The surface that this nanobody covered on its target, a GrpB family protein from Actinomycetes, ran from a long loop near the N-terminus, across several strands, to a group of helices. It mixed nonpolar patches with both acidic and basic side chains.

The target sequence was: MTPFHPDYPAELTRRHVDGDDVGRSAFVRDDWPPTTPIEIVEPDPAWPARFEQLRVRLDGALGAVARRIEHVGSTSVPGLPAKPILDIDVLVQDTSAEETYVPALERIGATLVIREPWWNGHRMLITPGGGANVHVFPTDAPEPLRHVLFRDWLRTHPADRELYARAKRDLAVSTAERPVDYNLAKNEVIDDIYTRVFAVEPARHPAWPDGPLVLRAPQG

The starting nanobody was: DVQLVESGGGLVQPGGSLRLSCAASGFTIRYASMGWFRQAPGKEREFIGAISQLGDSTWYAYSEKGRFTISRDNSKNTLYLQMNSLRPEDTAVYYCAANLDVIIPYFYMDYWGQGTLVTVSS

The two are predicted to dock like this:
């Protein structure tokens, strides 16, 4: 069976596979990541407004350097349980040119905590108080596109949204007496949803770009 | 029911090696981010390292270099921590933890084990 529509570039549909080469420390501080539990909570209707407030601040700090700013992750899907930490993708031309964006983000209180150029050119900063992760990617990274395709799918496909929400609740609350689909207990829900996303003709996705799509190849 | 059970702790001499195990039940570790943490007596809990879902990436604490290796065996649903060149300051309770919110795999752990004690005698 061939579940993916043939027009998707392999850079987009391929799982990142080379963990041994990237097993070195991506963390750039001794005081991050958090060492205490951060629990999944029920959806907070304020998350979209908090994103918009942050988006305005990010846009003000970065100007034209920020080619795109997107609310992603579980907090970007209405009705979906999540950790109460927003995920924001900021696309810039070249993430290796940290001087073009890191000082500006630091001036609004963000702190650089992850540098992993070997994976999608990725850097991550956290906002004061830890309420948001600001992910910085180059404009040709496949991962931000995967993020928005997944988000838009869950926003418009209640069955898959509920499937993922149920799996998160059952896995997060170990004593729940609710029925759990055996296939869901294998934690394959994300891959199943992506299979459905990538079965649809690419142009049917709202976020699919109108022009040529050139994506960076994985780095070893 | 999600459970993480650490084992393999014990008394070891300085310079020795130890492999900790974390048996997971109630979920498949292949699709979770998992990590190791420790808490020495009177100290704050500290991060040691983590492995992403599917094993695509491993991350280690900024201060930990080369002595500890995280691995997993998906067929046994078990996470491992190989610790080499142990020192008395490695004496701590070691905890396994998992993050089951996998849209963006980060180190904000949902589930924690009860811990296993490692004592490195000087």
């Amino acid at each position: 069976m061939t579940p993916f529509h043939p027009d998707y570039p392999a850079e987009l549909t391929r799982r990142h596979v080379d963990g041994d080469d990237v097993g070195r420390s991506a963390f750039v501080r001794d005081d991050w990541p958090p060492t205490t539990p951060i629990e999944i909570v029920e959806p907070d209707p304020a998350w979209p407004a908090r994103f918009e407030q942050l988006r305005v601040r990010l846009d003000g700090a970065l100007g034209a350097v920020a080619r795109r700013i997107e609310h992603v992750g579980s907090t970007s899907v209405p009705g979906l349980p999540a950790k109460p930490i927003l995920d924001i993708d900021v696309l810039v031309q070249d993430t290796s040119a940290e001087e073009t964006y890191v000082p500006a983000l630091e001036r609004i209180g963000a702190t650089l905590v992850i540098r992993e150029p070997w994976w999608n050119g990725h850097r991550m900063l956290i906002t004061p108080g830890g309420g948001a992760n600001v992910h910085v990617f180059p404009t040709d990274a496949p991962e931000p596109l995967r993020h928005v395709l997944f988000r838009d799918w869950l926003r418009t496909h209640p069955a898959d949204r509920e499937l993922y929400a149920r799996a998160k609740r059952d896995l997060a609350v170990s004593t729940a007496e609710r029925p759990v689909d055996y296939n869901l207990a294998k934690n394959e829900v994300i891959d199943d949803i992506y299979t459905r996303v990538f079965a649809v003709e690419p142009a049917r996705h709202p976020a699919w770009p109108d022009g040529p799509l050139v994506l960076r190849a994985p780095q070893g | 029911d999600v459970q993480l059970v650490e084992s393999g702790g014990g008394l070891v001499q300085p310079g020795g090696s130890l492999r900790l195990s974390c048996a997971a039940s109630g979920f498949t570790i292949r699709y979770a981010s998992m990590g190791w943490f420790r808490q020495a007596p009177g100290k704050e809990r500290e991060f040691i390292g983590a492995i992403s879902q599917l094993g695509d990436s491993t991350w280690y604490a900024y201060s930990e270099k080369g002595r500890f290796t995280i691995s997993r065996d998906n067929s046994k649903n078990t996470l491992y921590l190989q610790m080499n060149s142990l020192r008395p300051e490695d004496t701590a309770v070691y905890y396994c933890a998992a993050n089951l919110d996998v849209i963006i795999p980060y180190f904000y752990m949902d589930y924690w084990g009860q811990g296993t004690l490692v004592t490195v005698s000087s």

Every structure and binding outcome described here was computed, and none came from measurement. Residues are numbered sequentially along each chain, rather than by an antibody scheme.

In the starting model, the binder's CDR3 lay across the target's strands and helices, CDR1 met the helix bearing target Asn187, and CDR2 and several framework residues rested against the long loop. This design was the first reference. Each mutant was made from the current reference and compared with it, and only an improvement replaced it.

Gly26Tyr put a large aromatic ring on a CDR1 glycine that only grazed target Leu171. Predicted affinity stayed about the same. The tyrosine brushed target Leu171 and Ser174, which suggested that it lay too far toward the rim to bury much surface.

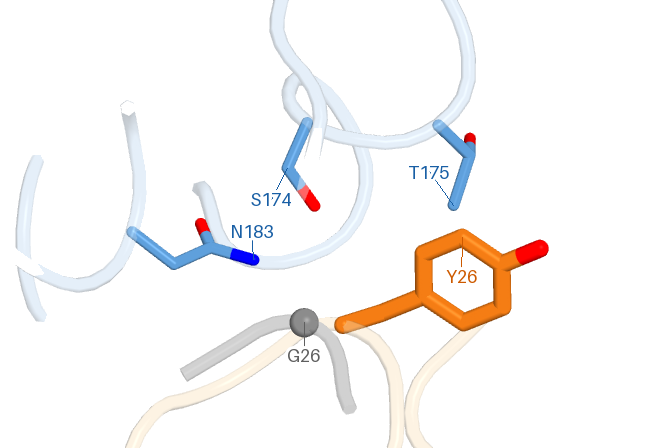
Gly26Tyr is shown with the old binder residue in gray, the new one in orange, and target Ser174, Thr175 and Asn183 in blue. In every panel, a dashed line is a polar contact in that particular model; a bond that most other predictions lack is treated as absent in the text.

In CDR3, Val102Ile added a carbon to a side chain that rested against target Ile190. The mutant was a poorer predicted binder. It could not be placed reliably on the target, so its contacts offered no explanation, although there may have been too little room for the larger residue.

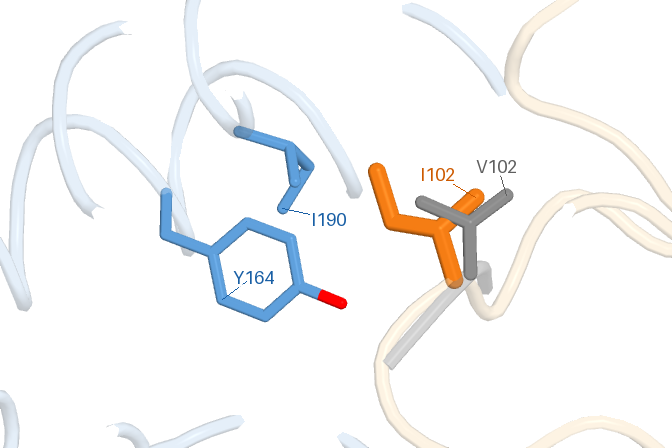
Val102Ile is shown beside target Tyr164 and Ile190.

Tyr108Pro replaced a CDR3 tyrosine nestled among target Trp32, Pro34, Ile38, Lys83, Ile85 and Asn133. It also hydrogen-bonded to Asn133 and made a backbone hydrogen bond with Lys83. Predicted affinity decreased sharply, and no dependable model of the complex emerged. Proline lacks the aromatic ring, the hydroxyl and the backbone NH, so it probably sacrificed packing and hydrogen bonding together while constraining the loop.

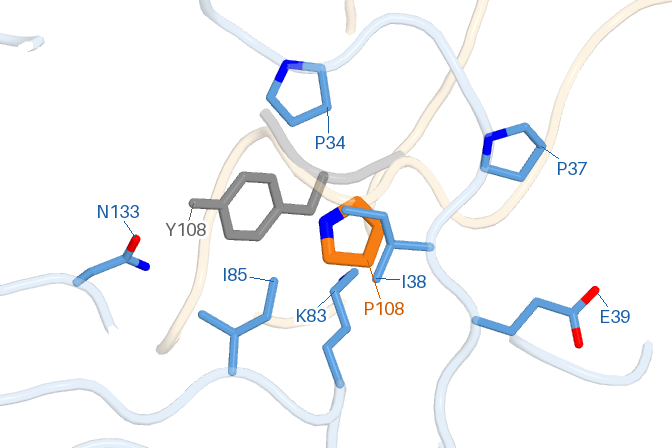
Tyr108Pro is overlaid on the reference pose, among target Pro34, Ile38, Lys83, Ile85 and Asn133.

Ser52Lys changed a CDR2 serine that had no consistent partner on the target. The mutation was predicted to strengthen binding and was carried forward in the new reference. The lysine formed a salt bridge with target Glu116, apparently supplying both the reach and the positive charge that serine lacked. Elsewhere, binder Trp59 gained contact with target Ile114 and binder Ser63 hydrogen-bonded to target Asp30, while binder Val2 left target Leu171.

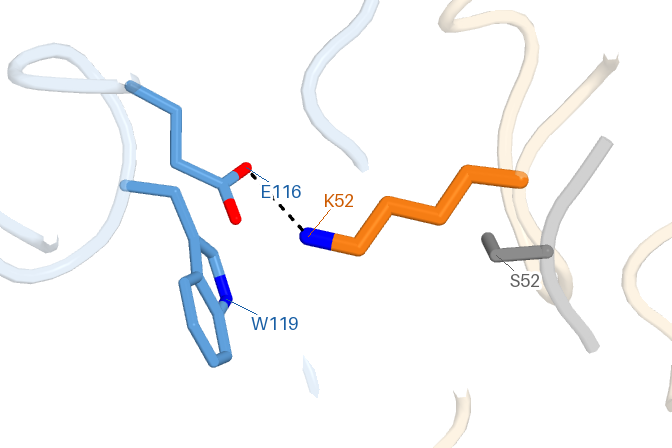
Ser52Lys appears with target Glu116 and Trp119.

Met109Phe altered a CDR3 residue whose backbone hydrogen-bonded to the backbone of target Ile38. The exchange was computed to be neutral, so methionine stayed. Phenylalanine only skimmed target Pro33, Thr36 and Pro37, and the hydrogen bond was no longer seen. Other contacts shifted too, with binder Thr58 replacing Tyr60 as the partner of target Ser25, so gains and losses may have cancelled.

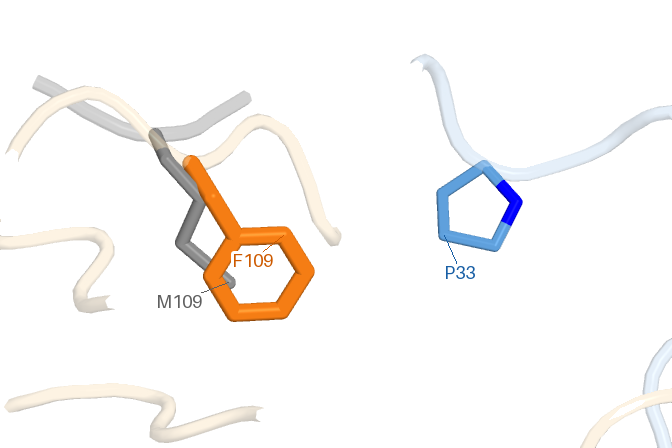
Met109Phe is drawn next to target Pro33.

Ile103Met put a flexible, unbranched chain where a CDR3 isoleucine lay against target Phe150, Tyr164 and Ile190. There was little change in predicted affinity, and the reference stood. Methionine kept both aromatic partners and traded target Ile190 for Gly73 and Ser74. This pocket seemed to accept either nonpolar shape.

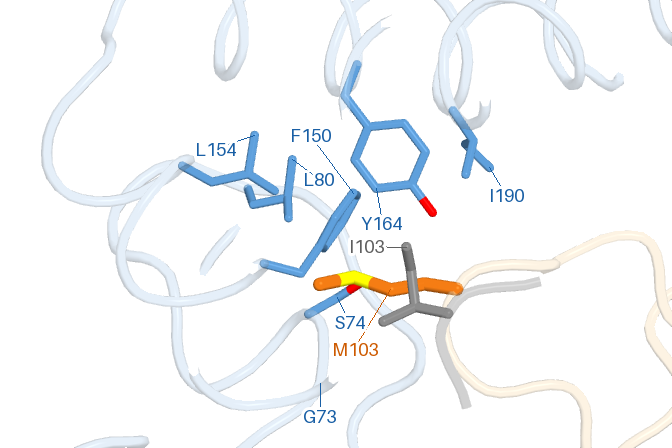
Ile103Met is shown among target Gly73, Ser74, Phe150, Tyr164 and Ile190.

Gly55Ser gave a small polar side chain to a CDR2 glycine in marginal contact with target Val17. The mutant was neither a better nor a poorer predicted binder and was not kept. The serine just reached target Asp18, and binder Gln53 and Leu54 settled against target His16, additions that were apparently too minor to matter.

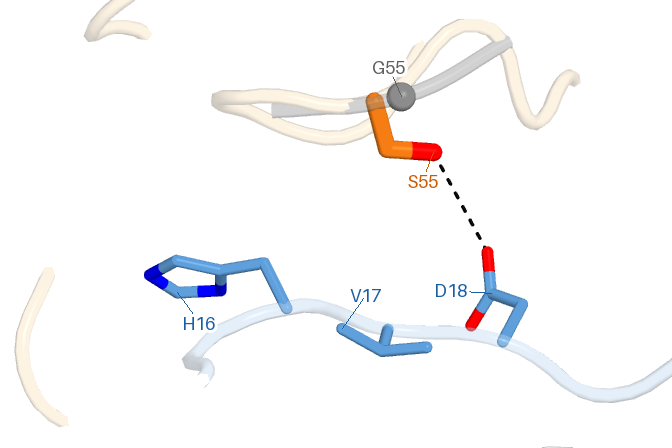
Gly55Ser appears alongside target His16, Val17 and Asp18.

Asp110Arg reversed the charge of a CDR3 aspartate that formed a salt bridge with target Lys83. This was computed to be strongly unfavorable. The mutant's position on the target was uncertain, but the likely cause was that an attraction to the lysine had become a repulsion, with extra bulk to accommodate as well.

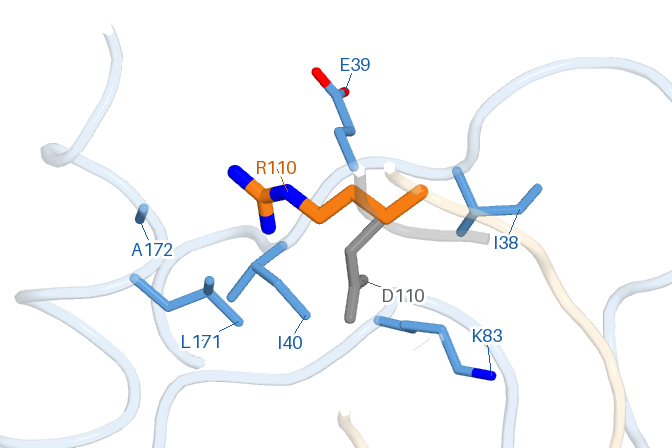
Asp110Arg is shown with target Ile38, Ile40, Lys83 and Leu171.

At the same position, Asp110Glu kept the negative charge facing target Lys83 and lengthened the side chain by a methylene. Predicted affinity increased, and Glu110 joined Lys52 in the reference. The glutamate lay against Lys83, and binder Val102 gained contact with target Asn187. The longer acid may have fitted the lysine more comfortably, although this model did not show a salt bridge between them.

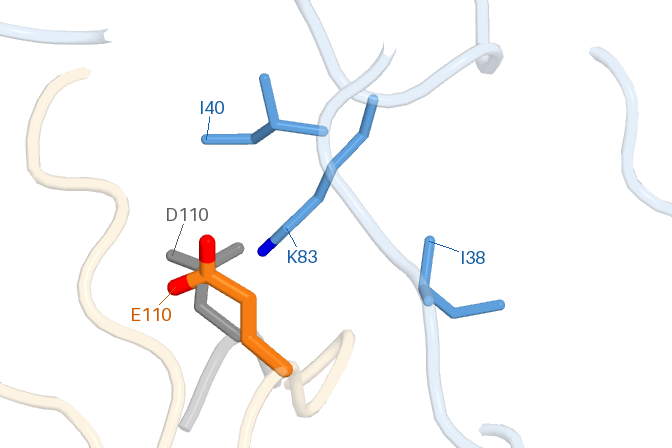
Asp110Glu is drawn with target Ile38, Ile40 and Lys83.

Leu100Ile moved the branch point of a CDR3 leucine that touched target Leu171 and Asn183 and made a backbone hydrogen bond with Lys186. The result was a better predicted binder, which became the reference. Isoleucine itself only brushed target Asn187. However, binder Asp101 regained a hydrogen bond to target Tyr164 and binder Tyr31 regained contact with target Glu188, while binder Val102 parted from Asn187. The benefit was therefore plausibly indirect, since branching close to the backbone can restrict a loop and position its neighbors.

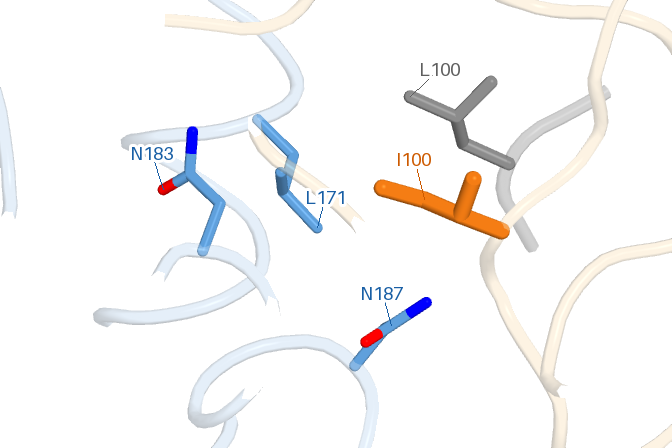
Leu100Ile appears near target Leu171, Asn183 and Asn187.

Asn99Asp placed a negative charge on a CDR3 residue that hydrogen-bonded to target Lys83. Predicted binding was essentially unchanged, and asparagine was retained. The hydrogen bond became a salt bridge, and binder Tyr108 made a backbone hydrogen bond with the same lysine. With binder Glu110 already nearby, another acid may have earned no more than it cost to strip of water.

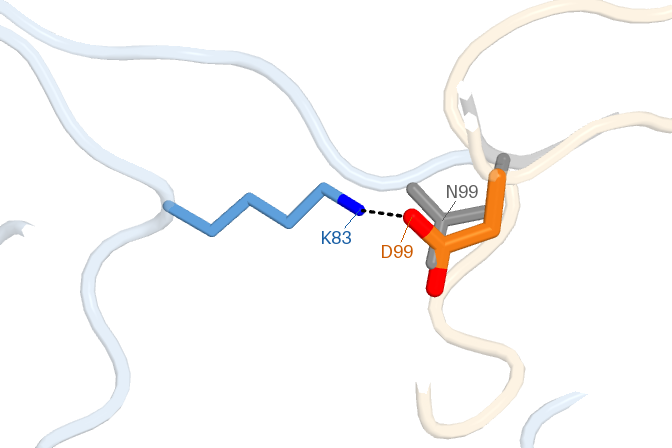
Asn99Asp is shown beside target Lys83.

Ile104Pro replaced a CDR3 isoleucine that leaned on target Asp87 and His147. The mutation was predicted to weaken binding. Proline made only glancing contact with target Asp87 and His135, and binder Trp59 and Tyr62 lost some of their packing. The compact ring probably filled the site less well and may have shifted how the nanobody sat.

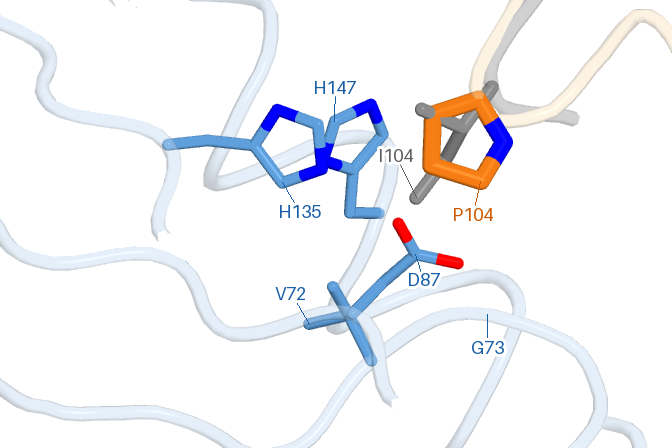
Ile104Pro is drawn among target Val72, Gly73, Asp87, His135 and His147.

Glu110Tyr substituted a neutral aromatic residue for the glutamate, which in the current reference both lay against target Lys83 and formed a salt bridge with it. A large decrease in predicted affinity followed. Tyrosine contacted target Ile38, Ile40 and Lys83, but the salt bridge was gone, binder Asn99 lost its hydrogen bond to that lysine, and binder Ile103 left target Tyr164. Taken with the aspartate and arginine variants, this suggested that the position needed a negative charge more than added packing.

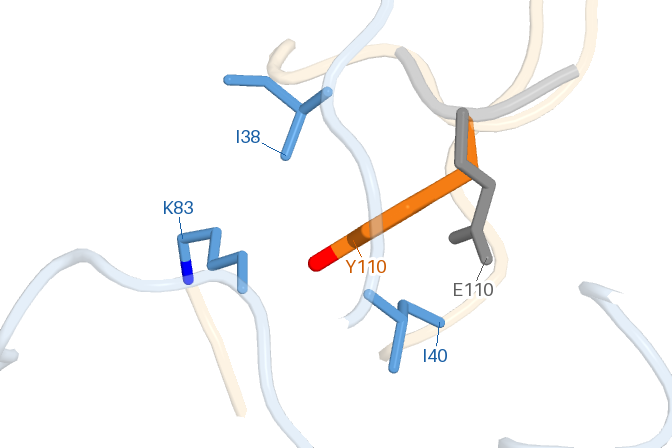
Glu110Tyr appears with target Ile38, Ile40 and Lys83.

Asp101Arg put a long basic side chain in place of a CDR3 aspartate that hydrogen-bonded to target Tyr164 and formed a salt bridge with Lys168. It was predicted to diminish binding greatly. No trustworthy arrangement of the complex was found, but arginine presumably broke this polar network and brought like charges together.

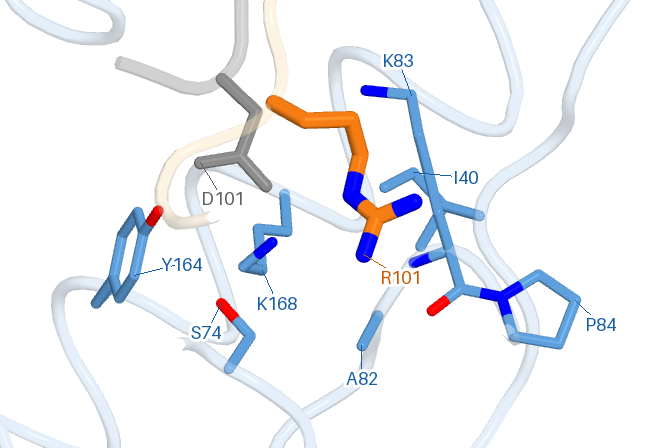
Asp101Arg is overlaid on the reference pose, near target Ser74, Lys83, Tyr164 and Lys168.

Leu54Ile swapped a CDR2 leucine lying against target Arg15 for its isomer. Predicted affinity decreased. Isoleucine scarcely reached the arginine, and binder Tyr31 lost contact with target Glu188. Leucine carries its branch farther from the backbone, which probably suited this partner better. The exchange that had been favorable at binder position 100 thus depended on its surroundings.

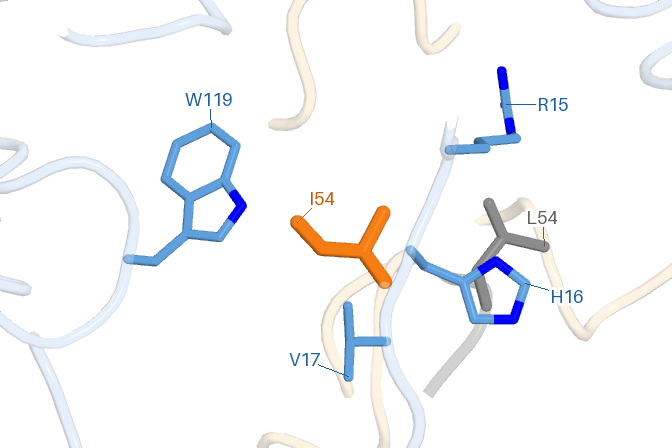
Leu54Ile is shown with target Arg15, His16, Val17 and Trp119.

Thr28Gly removed the side chain from a CDR1 residue that made a backbone hydrogen bond with target Asn187. The change was computed to be unfavorable, and glycine held no lasting contact with the target. Even a backbone bond can depend on the side chain, and the more flexible glycine may have let this segment drift out of position.

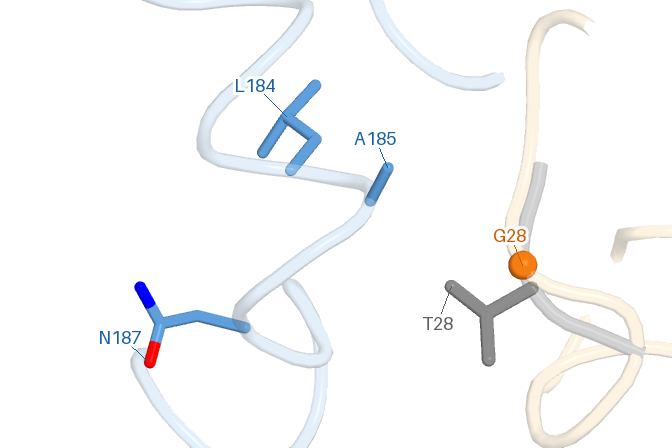
Thr28Gly appears beside target Leu184, Ala185 and Asn187.

Phe27His introduced a smaller, polar ring at a CDR1 position that lightly touched target Asn187. This mutant was a poorer predicted binder than the reference. Histidine hydrogen-bonded to the backbone of target Asn183, but binder Tyr31, Trp59 and Asp101 lost their respective contacts with target Glu188, Ile114 and Tyr164. A phenylalanine here often supports the CDR1 fold, so the new bond may have come at the expense of loop shape.

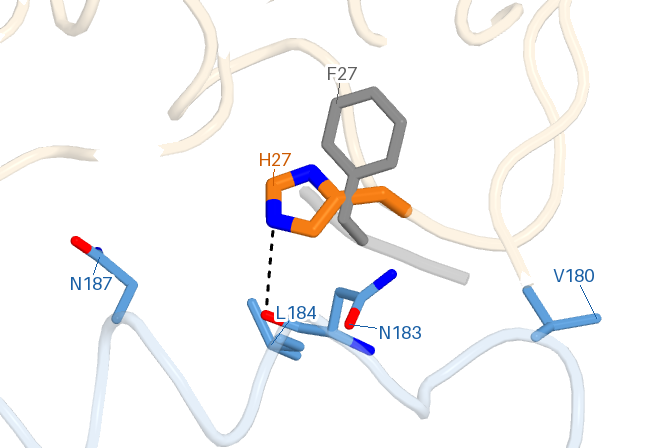
Phe27His is drawn with target Val180, Asn183, Leu184 and Asn187.

The best design of the series was Ser52Lys/Leu100Ile/Asp110Glu, a far better predicted binder than the start, with a confidently modelled interface.

Its sequence was: DVQLVESGGGLVQPGGSLRLSCAASGFTIRYASMGWFRQAPGKEREFIGAIKQLGDSTWYAYSEKGRFTISRDNSKNTLYLQMNSLRPEDTAVYYCAANIDVIIPYFYMEYWGQGTLVTVSS

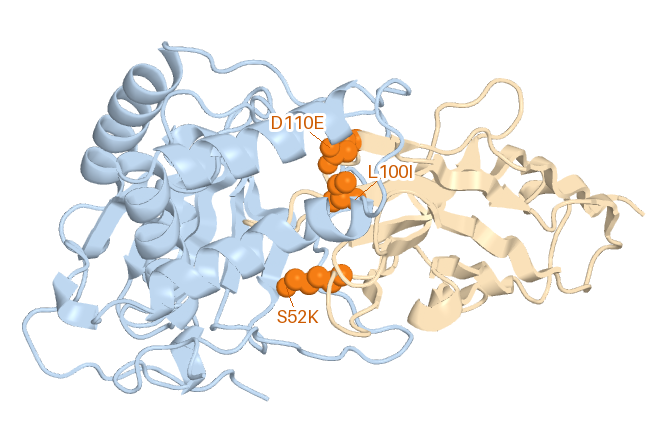
The whole complex is shown with the target in pale blue, the binder in pale orange, and the side chains of Ser52Lys/Leu100Ile/Asp110Glu as orange spheres.

Overall, the predictions favored a binder that complemented this target's charges: lysine at position 52 for target Glu116, aspartate at 101 for target Lys168 and Tyr164, and an acid at 110, preferably glutamate, for target Lys83. Around these pairs they favored close CDR3 packing, with tyrosine at 108, valine at 102, isoleucine at 104, and isoleucine or methionine at 103. Isoleucine at 100, phenylalanine at 27 and threonine at 28 were preferred, possibly for loop shape, as was leucine at 54 against target Arg15. Binder Tyr106 and Phe107 and the framework aromatics Phe37, Phe47, Trp59, Tyr62 and Trp112 also formed much of the modelled interface, though they were never varied.

The changes to avoid most, according to the predictions, were arginine at binder position 101 or 110, tyrosine in place of the acid at 110, and proline at 108, with proline at 104 also costly. The mutations tried at 26, 55, 99 and 109 brought no predicted gain, even where they added contacts.